Q: One arginine stands out on a target loop, beside a site built mostly from strands and rich in hydrophobic side chains. The target is prostate and testis expressed protein 1-like, from Canidae, possibly just one domain, and the binder is a nanobody.

Target: MTEIIQCRMCHLQFPGEKCSRGRGFCIATENEVCMTGRIFKKDGTPWLTFMGCLEKCANVDKIKWSIYLVKFRCCRGYDLCNESL

Starting nanobody: QVQLVESGGGSVQAGGSLRLSCAASGKDSHFASYGWFRQAPGKEREGVAALNDLLGSTYYADSVKGRFTVSLDNAKNTVYLQMNSLKPEDTALYYCAATNAPLFGLPRPEDWDYWGQGTQVTVSA

Co-folded model of the target and the binder:
């Protein structure tokens, strides 16, 4: 495991589309990991995907936020590992 | 129709403190990200602080780290910028911004959907 890795960054990506806002990368320090977040409507319909670097990331399902449900996935194995999450 | 209204600006001597407020109103005025920007005369608008409510994270420009704190009161739909140890170079028109996108870091002005009118902060030597 390297001390520093690059992660995919995207502020906003709609289902089936390329990143529409903030496509790039961020540098995850030794205390950060790559992450991908997915936001779903209550009926399970996908709404938005976002990606970036995050400290204290955990894989979780169905966190409530506003009127939506959110799933987080984390990885640190190699550069841009969060693109495939 | 979302409205962001800043308040709390004014004049203060160097070393002083001010607390800016930005009240969000209108339908669906709970946002994923909130930000504070500033613009001094003759300069481009720059990001000062940002808060991502979905991730629970905050971000600051290097020039204000340790002196400014952004926070959110969800019950009041109000984001705050506490400015301590103010310097003359902090003089600027301060704007708040918001968006439903979960933004990382201090994104560029074009990444934000809604803007307030600005509140003036003047710091005298």
């Amino acid at each position: 495991m390297t001390e520093i890795i690059q992660c995919r960054m995207c502020h906003l990506q709609f289902p089936g589309e390329k990143c529409s806002r903030g496509r790039g990368f961020c540098i995850a320090t030794e205390n950060e990991v790559c992450m991908t977040g997915r936001i779903f409507k209550k009926d399970g319909t996908p709404w938005l995907t976002f990606m970036g670097c995050l400290e204290k990331c955990a894989n979780v399902d169905k966190i409530k936020w506003s009127i939506y449900l959110v799933k987080f996935r984390c990885c640190r194995g190699y550069d841009l590992c969060n693109e495939s999450l | 129709q979302v409205q962001l209204v800043e308040s709390g600006g004014g004049s203060v001597q160097a070393g002083g403190s001010l607390r800016l407020s930005c009240a969000a109103s209108g339908k669906d005025s709970h946002f994923a990200s909130y930000g504070w920007f500033r613009q001094a005369p003759g300069k481009e608008r720059e990001g000062v602080a940002a808060l991502n409510d979905l991730l629970g994270s905050t971000y600051y420009a290097d020039s204000v780290k340790g002196r400014f704190t952004v926070s959110l009161d969800n019950a009041k739909n109000t984001v705050y910028l506490q400015m301590n140890s103010l310097k003359p170079e902090d003089t600027a028109l301060y704007y708040c911004a918001a968006t439903n996108a979960p933004l990382f870091g201090l994104p560029r002005p074009e990444d934000w959907d809604y803007w307030g009118q600005g509140t003036q902060v003047t710091v005298s030597a």

How do they meet?

A: Numbering each chain sequentially, that residue is the target's Arg21, held by the binder's Thr99, Asp111 and Asp113 in CDR3. The same loop reaches the target's His11 and Phe50, CDR2 covers a hydrophobic patch, and CDR1 touches target Trp65. All structures and binding changes here are computed, not measured.

Q: What does the binder mutation D113Y do?

A: It is predicted to bind worse. Asp113 forms a salt bridge with target Arg21, which neutral tyrosine cannot replace. The variant has no reliable pose, so the lost charge is an inferred cause.

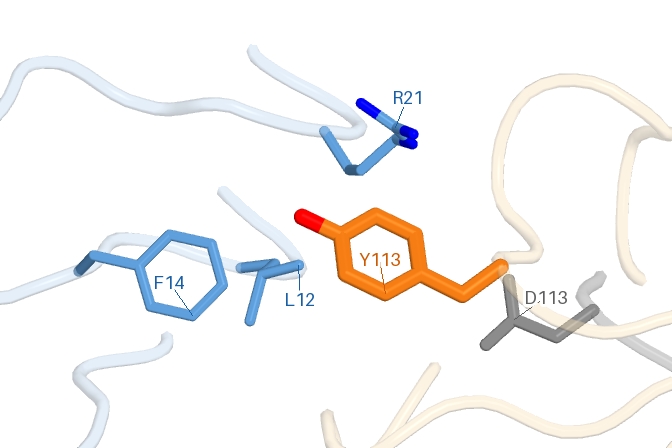
D113Y near Leu12, Phe14 and Arg21, with the old side chain gray, the new one orange and target residues blue. Here and below, any dashes link polar atoms that lie close in one sampled model; a bond that most other predictions lack is treated as absent in the text.

Q: And L103Y with D111S, in CDR3?

A: The pair is computed to be unfavorable. Leu103 rests against target His11, while Asp111 lies against Arg21 with a backbone hydrogen bond. Where the replacements sit is uncertain, and either could be responsible.

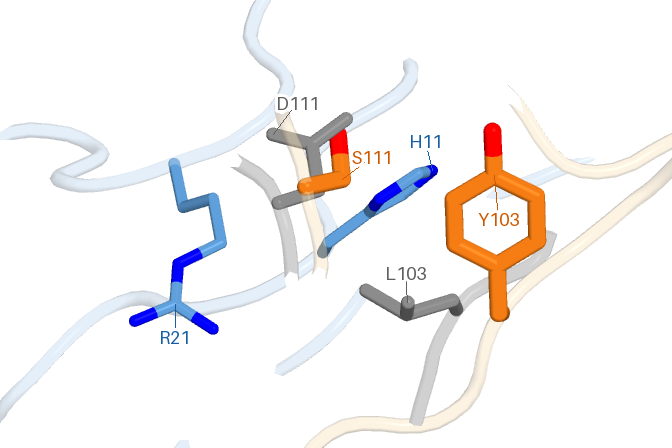
D111S and L103Y with target His11 and Arg21.

Q: What about L54M in CDR2, together with D113K?

A: This variant is predicted to bind far worse. Leu54 nestles among the target's Ile39, Phe50, Trp65, Val70 and Phe72. Flexible methionine may fit there less well, and lysine would put a positive charge beside Arg21, but no dependable pose confirms either idea.

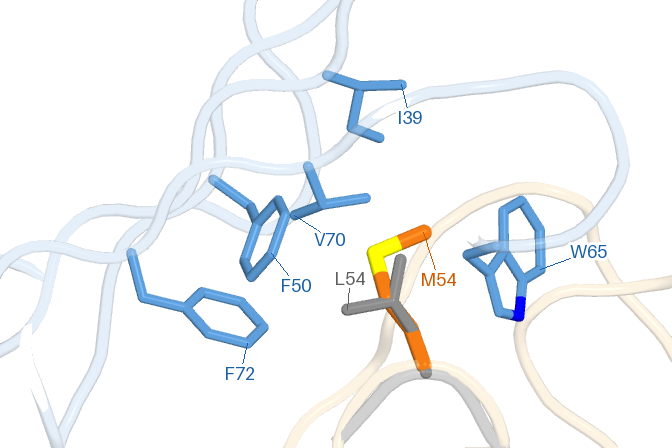
L54M among target Ile39, Phe50, Trp65, Val70 and Phe72.

Q: How do A101D, L103K and F104I fare?

A: Together they are computed to be strongly unfavorable. Ala101 touches the target's Leu12 and Arg21, Leu103 meets His11, and Phe104 spreads over His11, Met35, Phe50, Met51 and Gly52. The new arrangement is unresolved, though adding charges and removing a ring plausibly spoils this largely nonpolar contact.

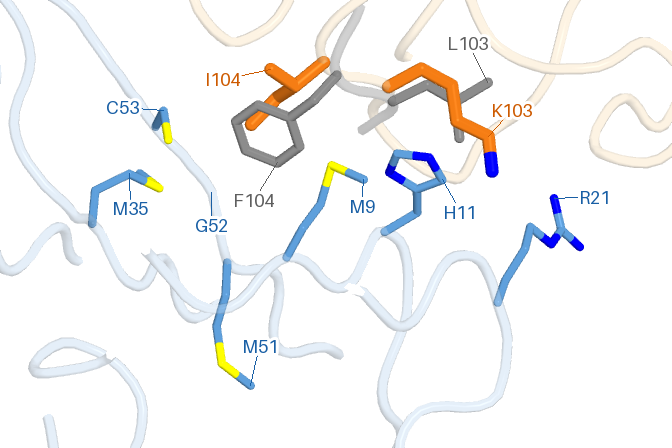
F104I and L103K laid onto the earlier pose, near target His11, Met35, Met51 and Gly52.

Q: Next come A101V, P102V and G105H.

A: The prediction is worse binding, with no trustworthy pose. Ala101 lies by the target's Leu12 and Arg21, Pro102 meets Phe50, and Gly105 has no lasting contact. Extra bulk might distort CDR3, but the mutations cannot be separated.

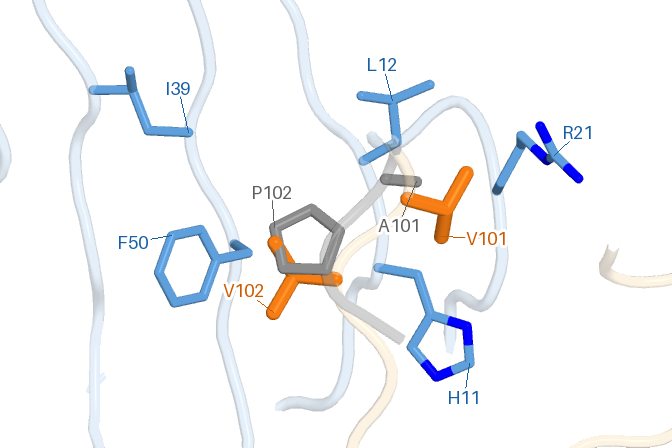
A101V and P102V near target His11, Leu12, Arg21 and Phe50.

Q: What if P102V comes with A32I and S33T in CDR1?

A: That combination is predicted to bind better and becomes the working design. Val102 keeps the contact with target Phe50 and adds a backbone-to-backbone hydrogen bond with His11, plausibly because valine has the amide hydrogen that proline lacks. Ile32 offers target Trp65 a larger side chain than alanine does, while Thr33, like serine, makes no steady contact. Ala101 shifts from Leu12 to His11, and Leu54 loses Phe72. No single mutation can claim the gain.

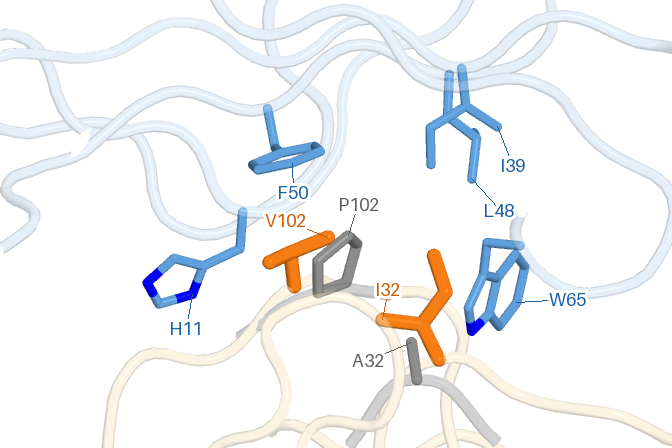
P102V and A32I with target His11, Phe50 and Trp65.

Q: From there, what do A101Y and D113S do?

A: They are computed to be unfavorable. Tyr101 leaves target His11 for Leu12 and Arg21, and Leu54 regains Phe72. However, Ser113 cannot keep the salt bridge, and Thr99 loses its hydrogen bond to Arg21. The weaker polar hold probably outweighs the new packing.

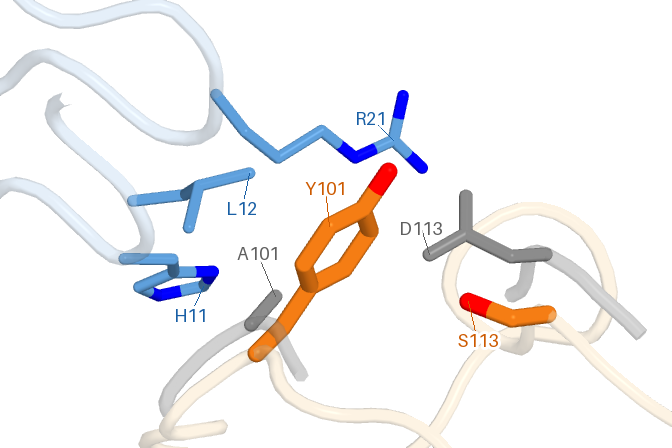
A101Y and D113S with target His11, Leu12 and Arg21.

Q: And A101G, L103Y and F104Y?

A: Much worse binding is predicted. All the original residues touch target His11, and Phe104 also meets Met51 and Gly52. Glycine may loosen the loop and the hydroxyls may lack partners, although no firm pose supports these guesses.

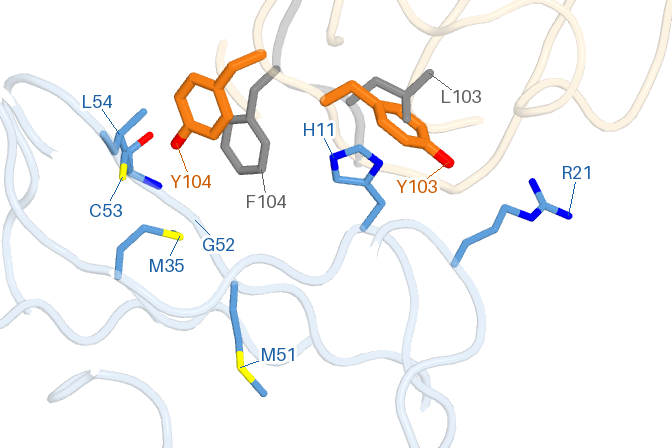
F104Y and L103Y laid onto the earlier pose, near target His11, Met35, Met51 and Gly52.

Q: What happens with F31G alone, in CDR1?

A: It is computed to be highly unfavorable. Phenylalanine and glycine both merely graze target Trp65, so direct contact explains little. Elsewhere, Leu55 loses target Phe72 and Phe104 loses Met51, suggesting that the ring supports the binder's loops.

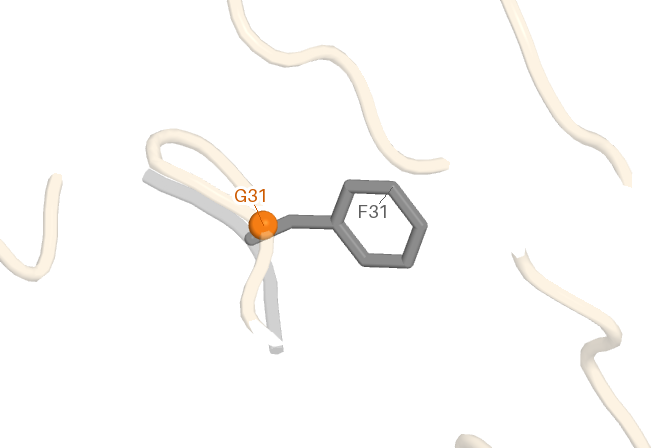
F31G, with no target residue close enough to draw.

Q: How about D53E in CDR2?

A: The mutant is predicted to bind worse. Asp53 hydrogen-bonds to target Trp65, whereas Glu53 only leans on it. Leu54 recovers Phe72, but the extra methylene apparently carries the carboxylate out of bonding position.

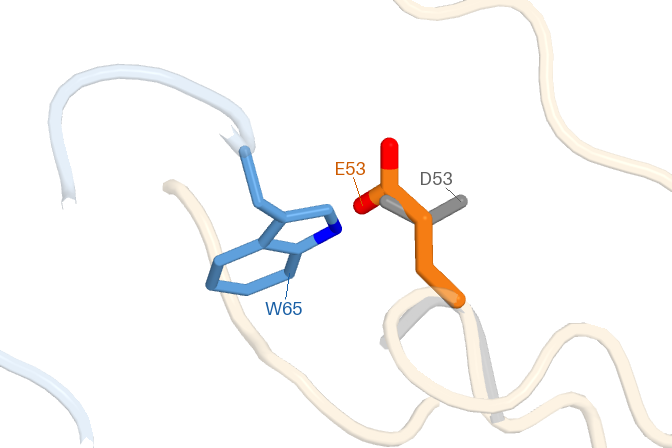
D53E beside target Trp65.

Q: What of T99P, F104V and D113T?

A: This set is computed to be very unfavorable, and its pose is uncertain. It removes the groups that bond to target Arg21 from positions 99 and 113, along with the ring covering His11, Met51 and Gly52. Any of these losses could matter.

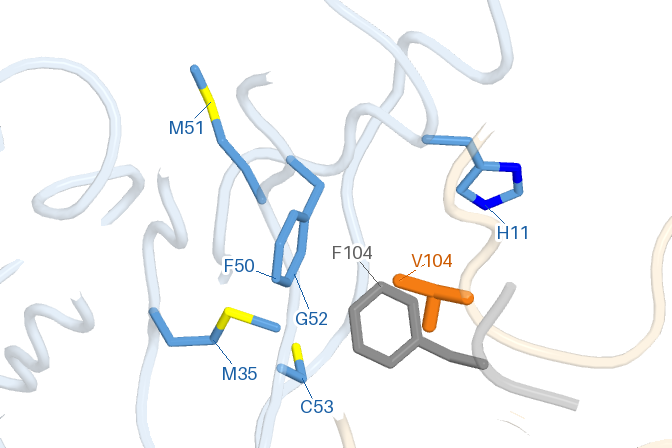
F104V near target His11, Met35, Phe50, Met51 and Gly52.

Q: And F104L with D113E?

A: These are predicted to bind worse. Leu104 only brushes the target's His11 and Cys53, giving up Met51 and Gly52. Glu113 retains the charge but makes no stable contact, and Thr99 lets go of Arg21. Shape and reach seem to matter as well as chemical class.

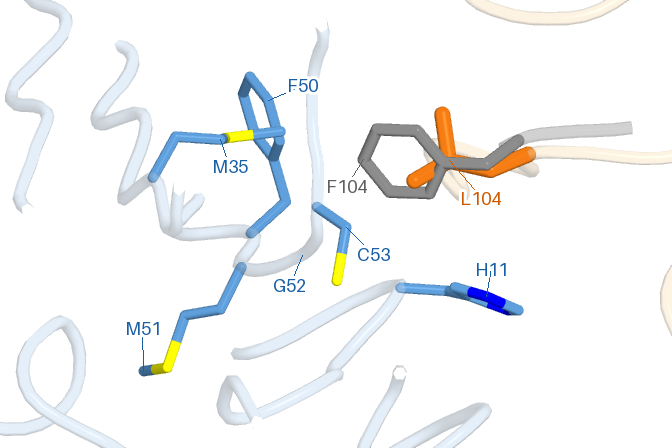
F104L near target His11, Met51, Gly52 and Cys53.

Q: What follows from F31I and D111P?

A: The result is computed to be unfavorable. Ile31 still skims target Trp65, and Pro111 preserves the backbone hydrogen bond to Arg21. The binder's His30 gains Tyr68 and Leu54 gains Phe72, while Asn100 loses Trp47. These mixed changes give no clear explanation.

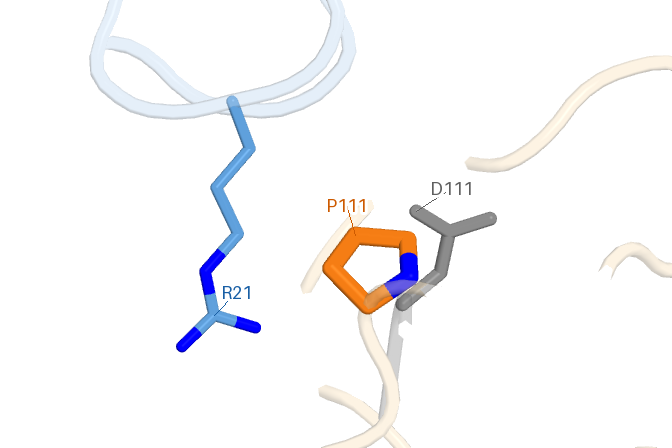
D111P beside target Arg21.

Q: How do I32L and V102G turn out?

A: They are predicted to bind much worse, without a settled pose. Leucine reshapes the side chain facing target Trp65. Glycine could still make the backbone bond to His11, but it offers Phe50 no side chain and may leave CDR3 too flexible.

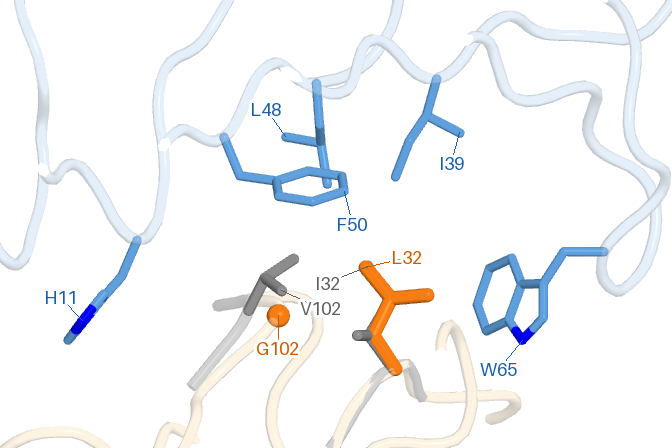
V102G and I32L laid onto the earlier pose, near target His11, Phe50 and Trp65.

Q: What does L103F do by itself?

A: It is computed to be favorable and joins the working design. Like leucine, Phe103 lies against target His11, where a flat ring may fit more closely. The binder's Leu54 regains Phe72, and Phe104 picks up the target's own Leu54. The earlier Tyr103 variants carry other mutations, so they do not prove that a hydroxyl hurts.

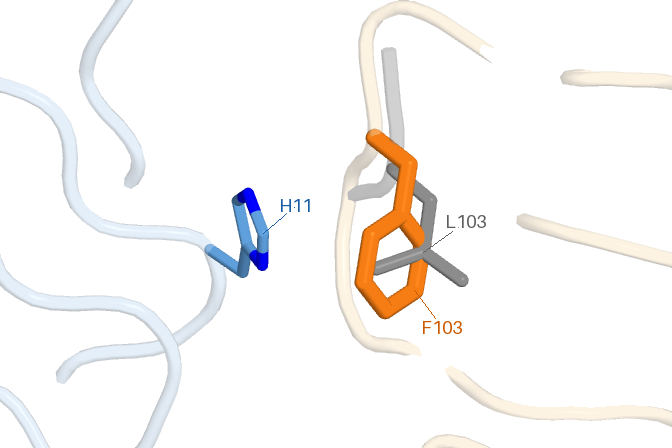
L103F against target His11.

Q: And P107G with R108P, further along CDR3?

A: The pair is predicted to bind better and is kept. Neither position touches the target steadily, before or after. Yet Asp111 recovers its packing and backbone hydrogen bond with target Arg21, so moving the proline may help by reshaping the loop.

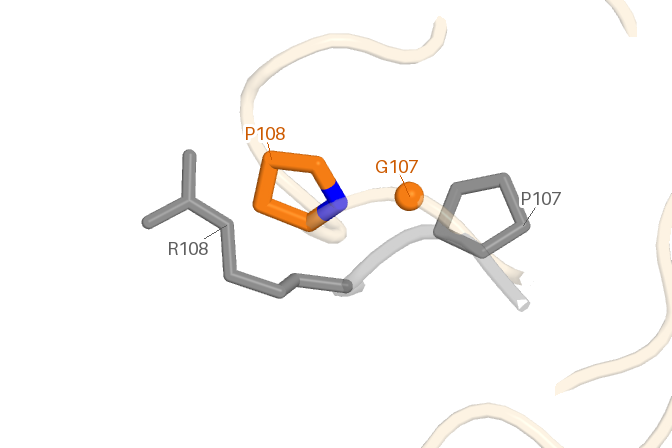
P107G and R108P, with no target residue close enough to draw.

Q: Which design is best overall?

A: The one carrying A32I, S33T, P102V, L103F, P107G and R108P. It is predicted to bind far better than the start, with a confidently modelled interface.

Final nanobody: QVQLVESGGGSVQAGGSLRLSCAASGKDSHFITYGWFRQAPGKEREGVAALNDLLGSTYYADSVKGRFTVSLDNAKNTVYLQMNSLKPEDTALYYCAATNAVFFGLGPPEDWDYWGQGTQVTVSA

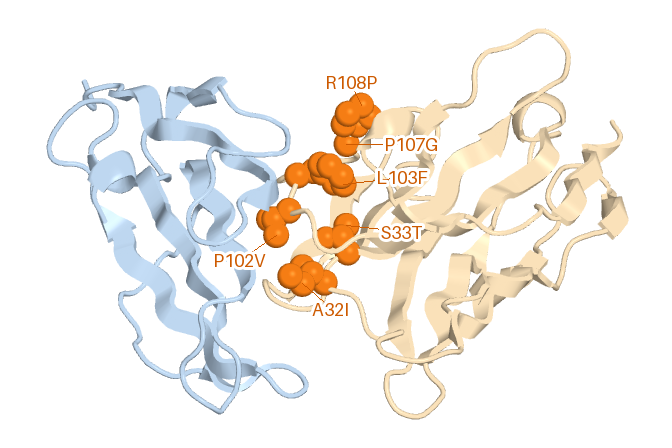
The whole final complex, with the target pale blue, the binder pale orange and side chains that differ from the start as orange spheres.

Q: So what does this target want from a binder?

A: The predictions favor a polar grip on its Arg21, from the binder's Thr99, Asp113 and the backbone of Asp111, next to broad hydrophobic packing. Along the strands, they favor small Ala101 and aromatic Phe103 at His11, with Val102 bonding to that residue's backbone and touching Phe50. Phe104 ends up covering the target's Met9, Met35, Phe50, Met51 and Gly52, and Asn100 meets Trp47.

The binder's Leu54 and Leu55 supply aliphatic side chains to the patch around Phe50 and Phe72, while Ile32 and the short, hydrogen-bonding Asp53 hold Trp65. Loop residues with little direct contact also appear to count, including Phe31 and the Gly107 and Pro108 pair.

The predictions argue against stripping the ring from position 31 or lengthening Asp53. Every variant replacing Asp113 or Phe104 also fares worse, as do those putting charges or glycine at positions 101 to 103, though only for Asp113 is a mutation seen in isolation.